The target is a WXG100 family type VII secretion target from Nocardia.

Target sequence: MVDRVEVDPDQLERASVVTQELSDSVQGVGDRLRSRLEGLEDESNGQPWGDDTFGSKFVNGEDNNGYGTSKPNLLDGVDGISGTFNSFAVGQRDAVNELRSMDEQF

Starting nanobody, numbered sequentially along the chain: QVQLVESGGALVQPGGSLRLSCAASGFKVSRYYMRWYRQAPGKEREWVAGMNPDKDTTSYEDSVKGRFTISRDDARNTVYLQMNSLKPEDTAVYYCNVIMDGAYWGQGTQVTVSS

All structures here are models, so every effect on binding is a prediction rather than a measurement.

The first variant is Y33S/S59N. In the nanobody's CDR1, Tyr33 hydrogen-bonds to the target's Asp24, rests against Gln27 and Asn86, and bonds to Asn86 through its backbone, while Ser59 in CDR2 only grazes the target's Gln27 and Asp31. Predicted affinity decreases, and the starting design remains the current lead. The variant has no reliable placement on the target. Serine is probably too short to fill the ring's space, although the two replacements cannot be judged separately.

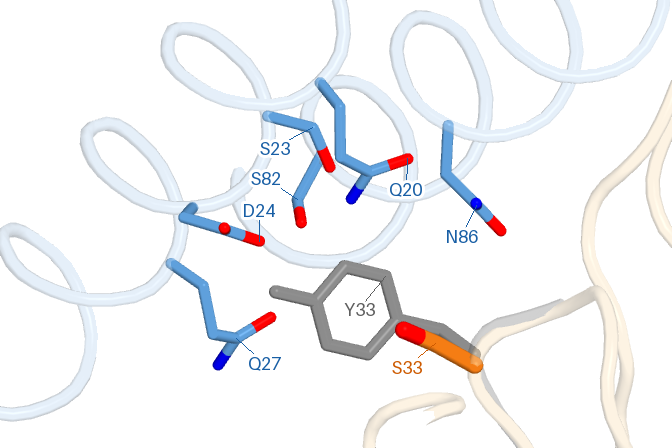
Y33S overlaid on the starting pose near Asp24, Gln27 and Asn86, with the old side chain gray, the new one orange and target residues blue. Only one of the repeated predictions is pictured each time, with dashes for its possible hydrogen bonds; the discussion ignores those that don't recur across predictions.

Y32N/Y33R/I99S changes Tyr33 along with its neighbor Tyr32, which lies against the target's Ser87 and Val90, and Ile99 in CDR3, which covers the target's Gly80 and Gly83. This combination is expected to hurt and is set aside. The model finds no convincing way to dock it, plausibly because three largely nonpolar contact surfaces give way to polar groups at once.

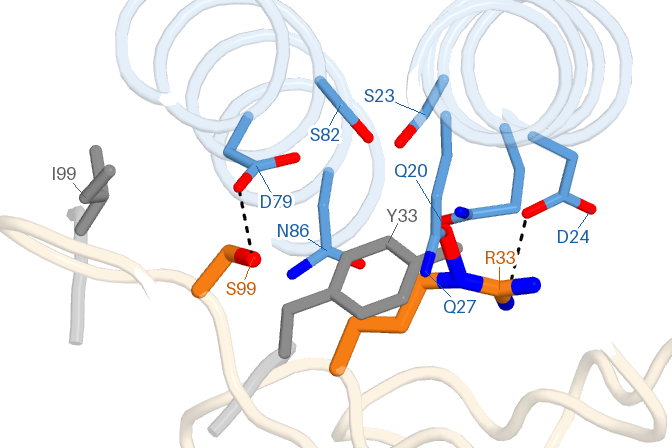
Y33R and I99S with the target's Asp24, Gln27, Asp79 and Asn86.

Y32S/Y33Q/P53Y/M100N replaces both tyrosines again, plus two marginal residues: Pro53 in CDR2 brushes the target's Gln20 and Asn86, and Met100 in CDR3 brushes its Ser87. The variant is inferior by the score, and its position on the target is uncertain. Losing both CDR1 rings is a likely cause, but four simultaneous replacements leave the question open.

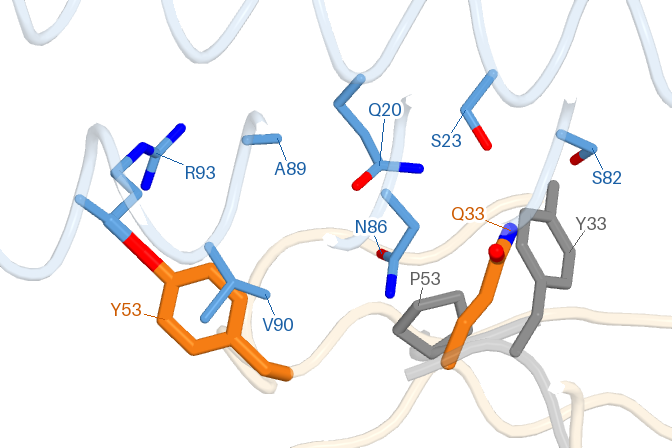
Y33Q and P53Y beside the target's Gln20, Ser23, Asn86 and Val90.

R31G/Y33M pairs another replacement of Tyr33 with one of Arg31, a CDR1 residue that forms a salt bridge with the target's Asp94, leans on Val90 and makes a backbone hydrogen bond to Asn86. Predicted affinity falls, so the lead is unchanged. No dependable complex emerges. Glycine cannot form the salt bridge, and methionine lacks tyrosine's flat shape and hydroxyl, so either could contribute.

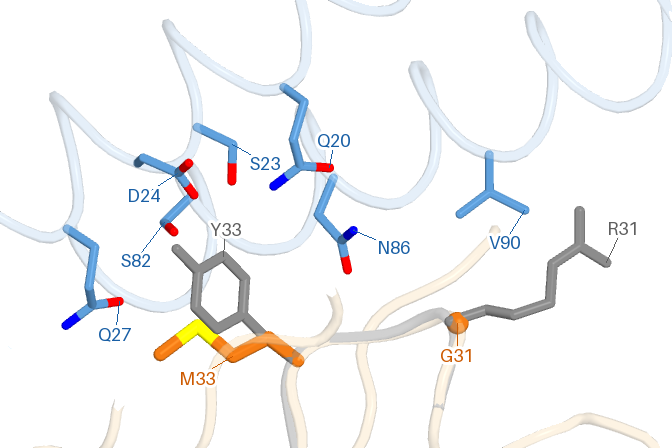
Y33M and R31G overlaid on the starting pose, with the target's Asp24, Gln27, Asn86 and Val90.

N52R/D54L alters two CDR2 residues, Asn52 and Asp54, neither of which has a lasting contact with the target. Predicted affinity increases, and this variant becomes the current lead. Arg52 lies against the target's Asp24 and forms a salt bridge with Asp31, while Leu54 makes no consistent contact. Adding a positive charge and removing a negative one probably both suit this acidic stretch of helix.

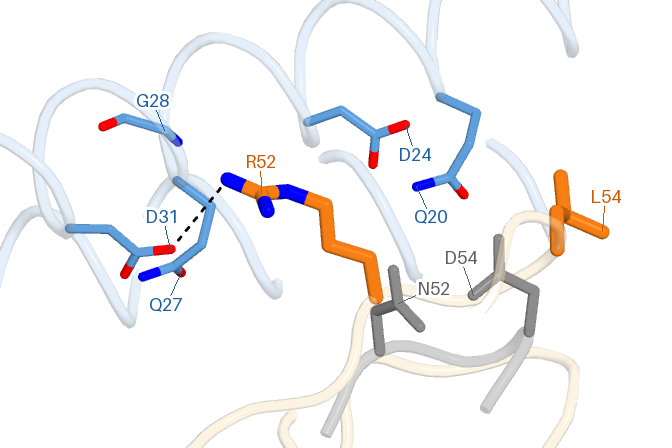
N52R and D54L facing the target's Gln20, Asp24 and Asp31.

Y32E/Y33L/R52K/S59R replaces the two CDR1 tyrosines, the newly placed Arg52, and Ser59, which in the current lead hydrogen-bonds to the target's Asp31. The variant is far inferior by the score and is dropped. With no trustworthy docking there are no new contacts to read, but leucine at 33 could not reproduce the tyrosine's side-chain hydrogen bonding to the target's Asp24.

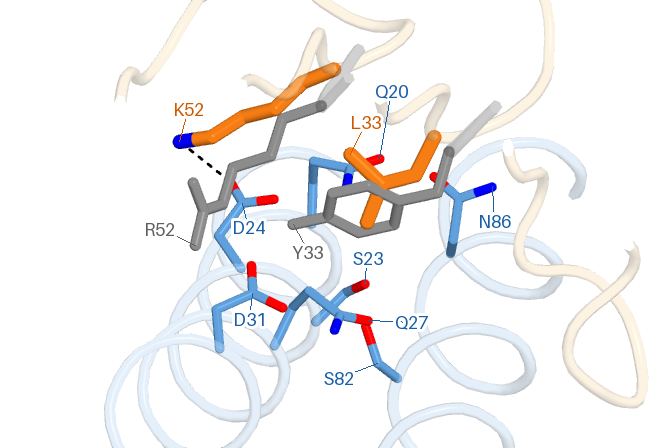
Y33L and R52K near the target's Asp24, Gln27, Asp31 and Asn86.

I99Y/M100I/D101F rewrites part of CDR3, where Ile99 sits on the target's Gly83, and Met100 and Asp101 only skim Ser87. These replacements are expected to help, and all three enter the lead. Tyr99 spreads over the target's Asp79, Gly80 and Gly83, Phe101 lies against Ser87 and Phe88, and both make backbone hydrogen bonds to Ser87. Ile100 stays peripheral. Glycines leave a flat patch on a helix that suits an aromatic ring, and the added packing seems to outweigh the loss of Arg52's salt bridge to the target's Asp31.

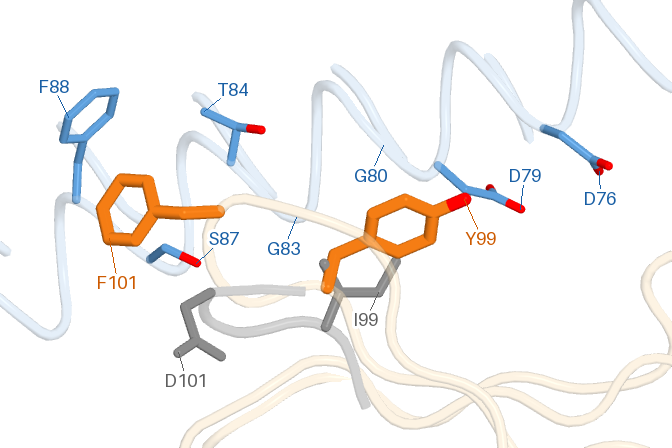
I99Y and D101F with the target's Gly80, Gly83, Ser87 and Phe88.

R35S/F101Y changes that new phenylalanine, on the target's Ser87 and Phe88, together with Arg35 of CDR1, which hydrogen-bonds to the target's Gln27 and holds Asp79 through a salt bridge, a hydrogen bond and packing. Predicted affinity decreases sharply, and the lead stands. The model cannot place this variant with confidence. Losing the charged link to Asp79 is the more obvious explanation, though the added hydroxyl at 101 may also cost something.

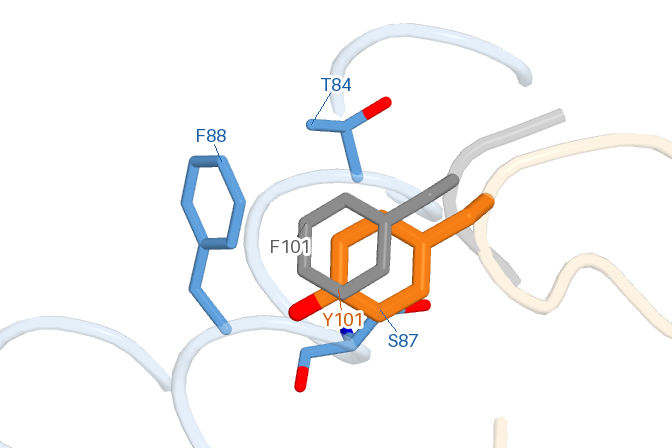
F101Y beside the target's Thr84, Ser87 and Phe88.

R31Y/R35K/R52L replaces three arginines, each paired with a target aspartate: Arg31 with Asp94, Arg35 with Asp79, and Arg52, at this stage, with Asp24. Predicted affinity is essentially unchanged, and the current lead is kept. Lys35 preserves the bonds to the target's Gln27 and the Asp79 side chain, Tyr31 trades its salt bridge for packing on Arg93 while keeping Val90, and Leu52 hardly reaches Asp24. Tyr33 also gains hydrogen bonds to the target's Ser23 and the Asp24 backbone, so gains and losses may cancel.

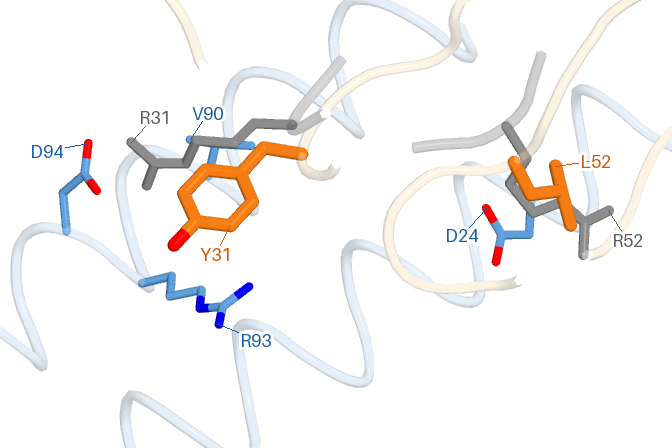
R31Y and R52L with the target's Asp24, Val90, Arg93 and Asp94.

In Y32P/R52K, the outgoing Tyr32 rests on the target's Ser87 and Val90, and Arg52 both touches and pairs with Asp24. The pair is expected to hurt badly and is not kept. Pro32 only grazes the target's Asn86, Lys52 only grazes Asp24, and Tyr33 loses its backbone bond to Asn86. Since the previous variant tolerated weak contact at 52, the likelier culprit is proline, which removes a ring and may distort CDR1.

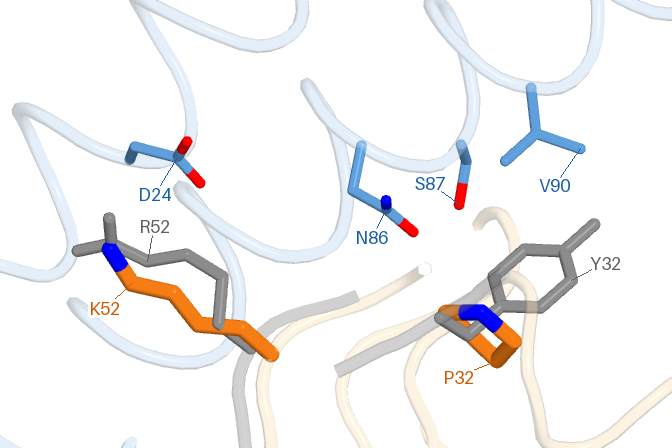
Y32P and R52K near the target's Asp24, Asn86, Ser87 and Val90.

R35T/P53K takes away Arg35, the partner of the target's Gln27 and Asp79, and Pro53, which lightly touches Gln20 and Asn86. The result is much inferior by the score. Lys53 reaches the target's Gln20, but Thr35 holds nothing, and Arg52 and Tyr99 lose their contacts with Asp24 and Asp79, respectively. Extra contacts from Tyr33 do not compensate. Taken with the serine and lysine variants, this suggests that position 35 needs a long, positive side chain.

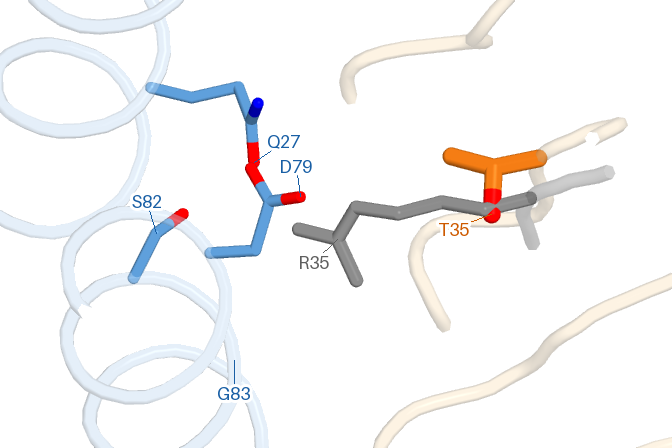
R35T with the target's Gln27, Asp79, Ser82 and Gly83.

Y32S/S59G/I100F changes Tyr32, on the target's Ser87 and Val90, along with Ser59 and Ile100, which just brush the target's Asp31 and Ser87, respectively. Predicted affinity drops steeply, leaving the lead as it is. No credible binding arrangement is found. Of the three old residues, only Tyr32 makes substantial contact, which points to its loss, although a bulkier residue at 100 might also interfere.

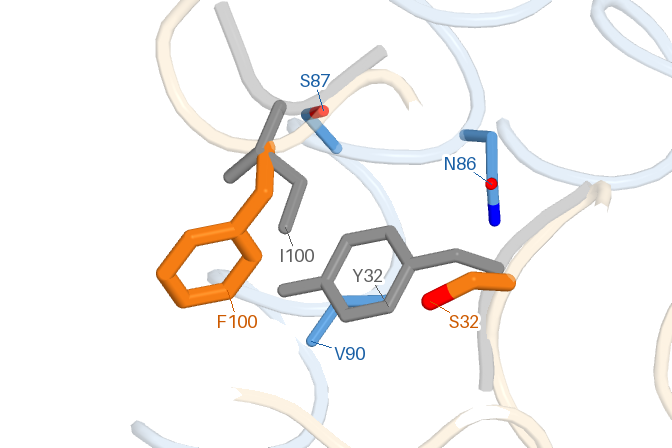
Y32S and I100F overlaid on the lead's pose, by the target's Asn86, Ser87 and Val90.

Y33H/P53V returns to Tyr33, with its contacts to the target's Asp24, Gln27 and Asn86, and to Pro53 at the edge of Gln20 and Asn86. The variant is superior by the score and takes over as the current lead. His33 keeps the packing and the backbone bond to Asn86, and hydrogen-bonds to the target's Ser23 and Ser82. Val53 sits against the target's Gln20 and makes a backbone hydrogen bond to Asp24. Arg52 gains contact with the target's Gln27 and Gly28, though Arg35 loses its salt bridge. Unlike the earlier replacements at 33, histidine keeps a flat, polar ring, and valine frees a backbone NH that proline lacks, so both may contribute.

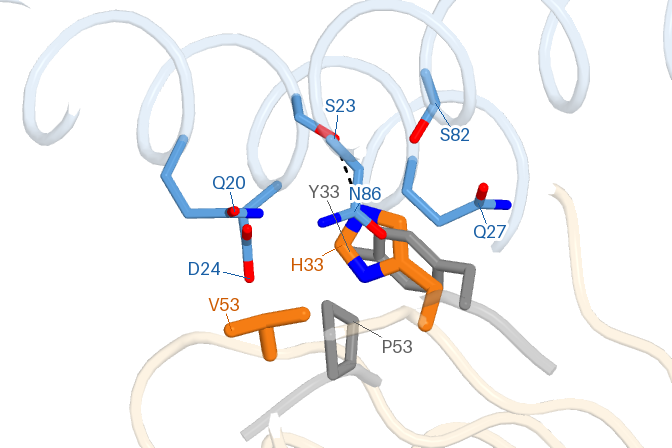
Y33H and P53V among the target's Gln20, Ser23, Asp24, Ser82 and Asn86.

Y32F/L54Q removes the hydroxyl of Tyr32, by the target's Ser87 and Val90, and replaces Leu54, which now lies across the target's Gln20, Glu21 and Asp24 and bonds to Asp24 through its backbone. Predicted affinity decreases, and neither replacement is retained. Phe32 keeps only the Val90 contact, Gln54 scarcely meets Asp24, and Val53 loses its backbone bond. Leucine probably covers the nonpolar stems of these target side chains better than glutamine does.

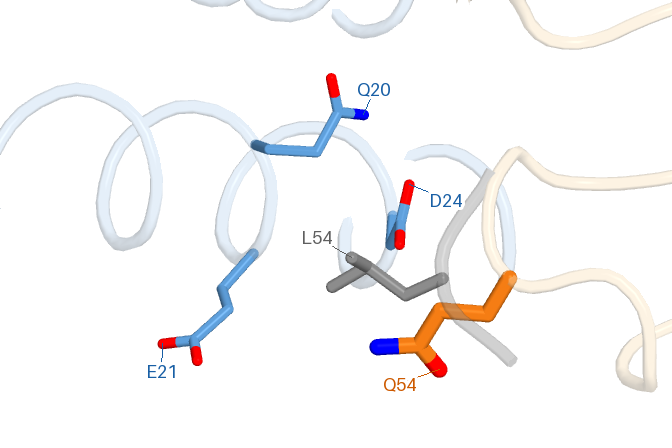
L54Q beside the target's Gln20, Glu21 and Asp24.

L54T/Y99W replaces the same leucine, along with Tyr99, which covers the target's Gly80 and Gly83 and makes a backbone bond to Ser87. This is expected to hurt considerably, so the lead holds. Trp99 makes the same contacts as tyrosine. Thr54 hydrogen-bonds to the target's Asp24 but gives up Gln20 and Glu21, and Val53 again loses its backbone bond. The contacts point toward position 54, though a poor fit of the larger ring cannot be excluded.

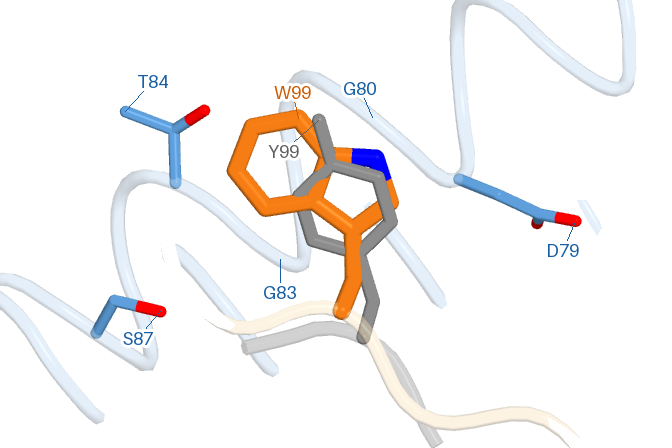
Y99W with the target's Gly80, Gly83, Thr84 and Ser87.

Y32H/R52N/V53R/L54N changes Tyr32, on the target's Ser87 and Val90, and three CDR2 residues that together follow the target helix from Gln20 to Asp31, where Arg52 again has a salt bridge. The variant proves far inferior by the score. Arg53 bonds to the target's Gln20 and pairs with Asp24, and His32 bonds to Asn86, but Asn52 and Asn54 make no stable contact. His33 also loses part of its hold. The new polar bonds apparently cannot make up for so much lost packing.

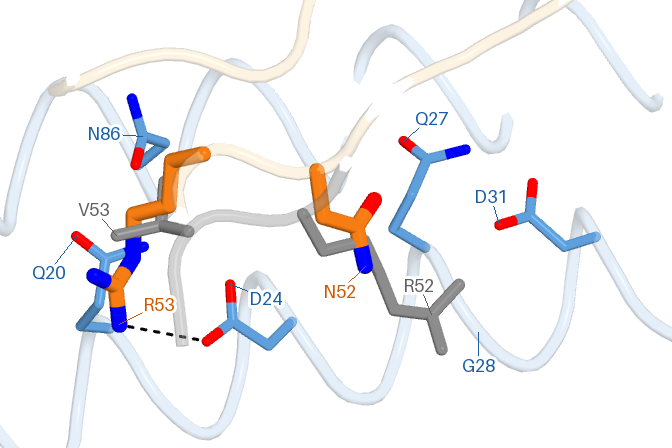
V53R and R52N with the target's Gln20, Asp24, Gln27 and Asp31.

R35K/K55G/D56G/A103E replaces Arg35, which now hydrogen-bonds to the target's Gln27 and touches Asp79 without a salt bridge. Lys55 and Asp56 in CDR2 and Ala103 in CDR3 have no regular target contact. Predicted affinity increases, and all four replacements pass into the lead. Lys35 keeps the Gln27 bond and restores the salt bridge to Asp79, framework Lys65 gains a hydrogen bond to the target's Ser35, and Tyr99 extends onto Thr84. Lysine may fit this spacing better, but the other three positions still touch nothing, and contacts cannot reveal their share.

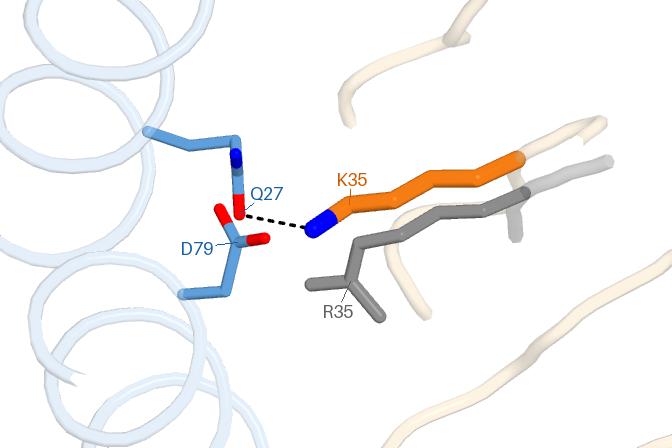
R35K with the target's Gln27 and Asp79.

R31Y/L54K replaces Arg31, which engages the target's Asn86, Val90 and Asp94, and Leu54, on the target's Gln20, Glu21 and Asp24. Predicted affinity decreases greatly, and the lead is retained. The variant has no well-defined position on the target. Tyr31 was tolerated in an earlier combination, so suspicion falls on Lys54, even though its charge might seem suited to the nearby acids.

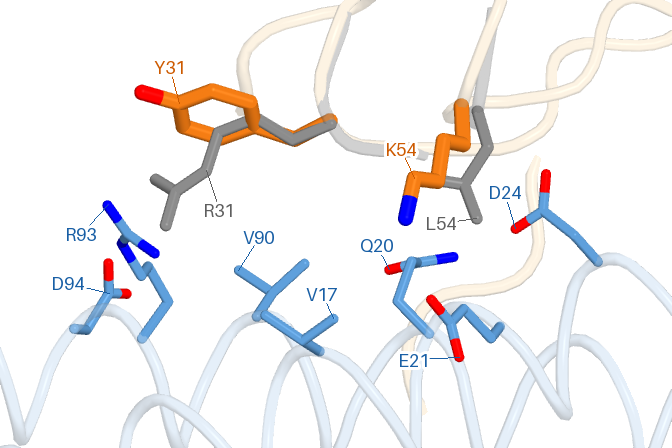
R31Y and L54K overlaid on the lead's pose, with the target's Glu21, Asp24, Val90 and Asp94.

The best design overall is the lead carrying Y33H/R35K/N52R/P53V/D54L/K55G/D56G/I99Y/M100I/D101F/A103E. It is far superior to the start by the score, and its interface is modeled with confidence.

Final sequence: QVQLVESGGALVQPGGSLRLSCAASGFKVSRYHMKWYRQAPGKEREWVAGMRVLGGTTSYEDSVKGRFTISRDDARNTVYLQMNSLKPEDTAVYYCNVYIFGEYWGQGTQVTVSS

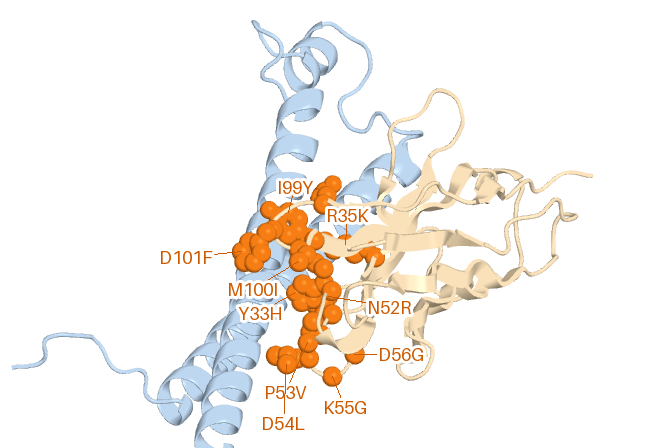
The final complex, with the target pale blue, the nanobody pale orange and side chains that differ from the start as orange spheres.

The predictions favor a binder that spans two helical stretches of this target, around Gln20 to Asp31 and Asp79 to Asp94. Linking them, nanobody position 33 does best with a polar aromatic ring, here histidine, and position 35 with a long positive side chain directed at the target's Asp79. Along the first stretch, the favored set is Arg52 reaching the target's Asp31, with Val53 and Leu54 supplying nonpolar packing and backbone bonds to Asp24. Along the second, it is Tyr99 over the target's glycines, Phe101 against Phe88 and Tyr32 against Val90. Arg31 adds a salt bridge to the target's Asp94, though it appears replaceable in some settings.

The predictions argue against non-aromatic residues at 33, short ones at 35, replacing Tyr32, and trading Leu54 for a polar or charged residue. Because every variant combines several replacements, these preferences are inferred from recurring patterns. Together they suggest that positive charge helps where it reaches a particular aspartate, but is a poor exchange for well-fitted packing.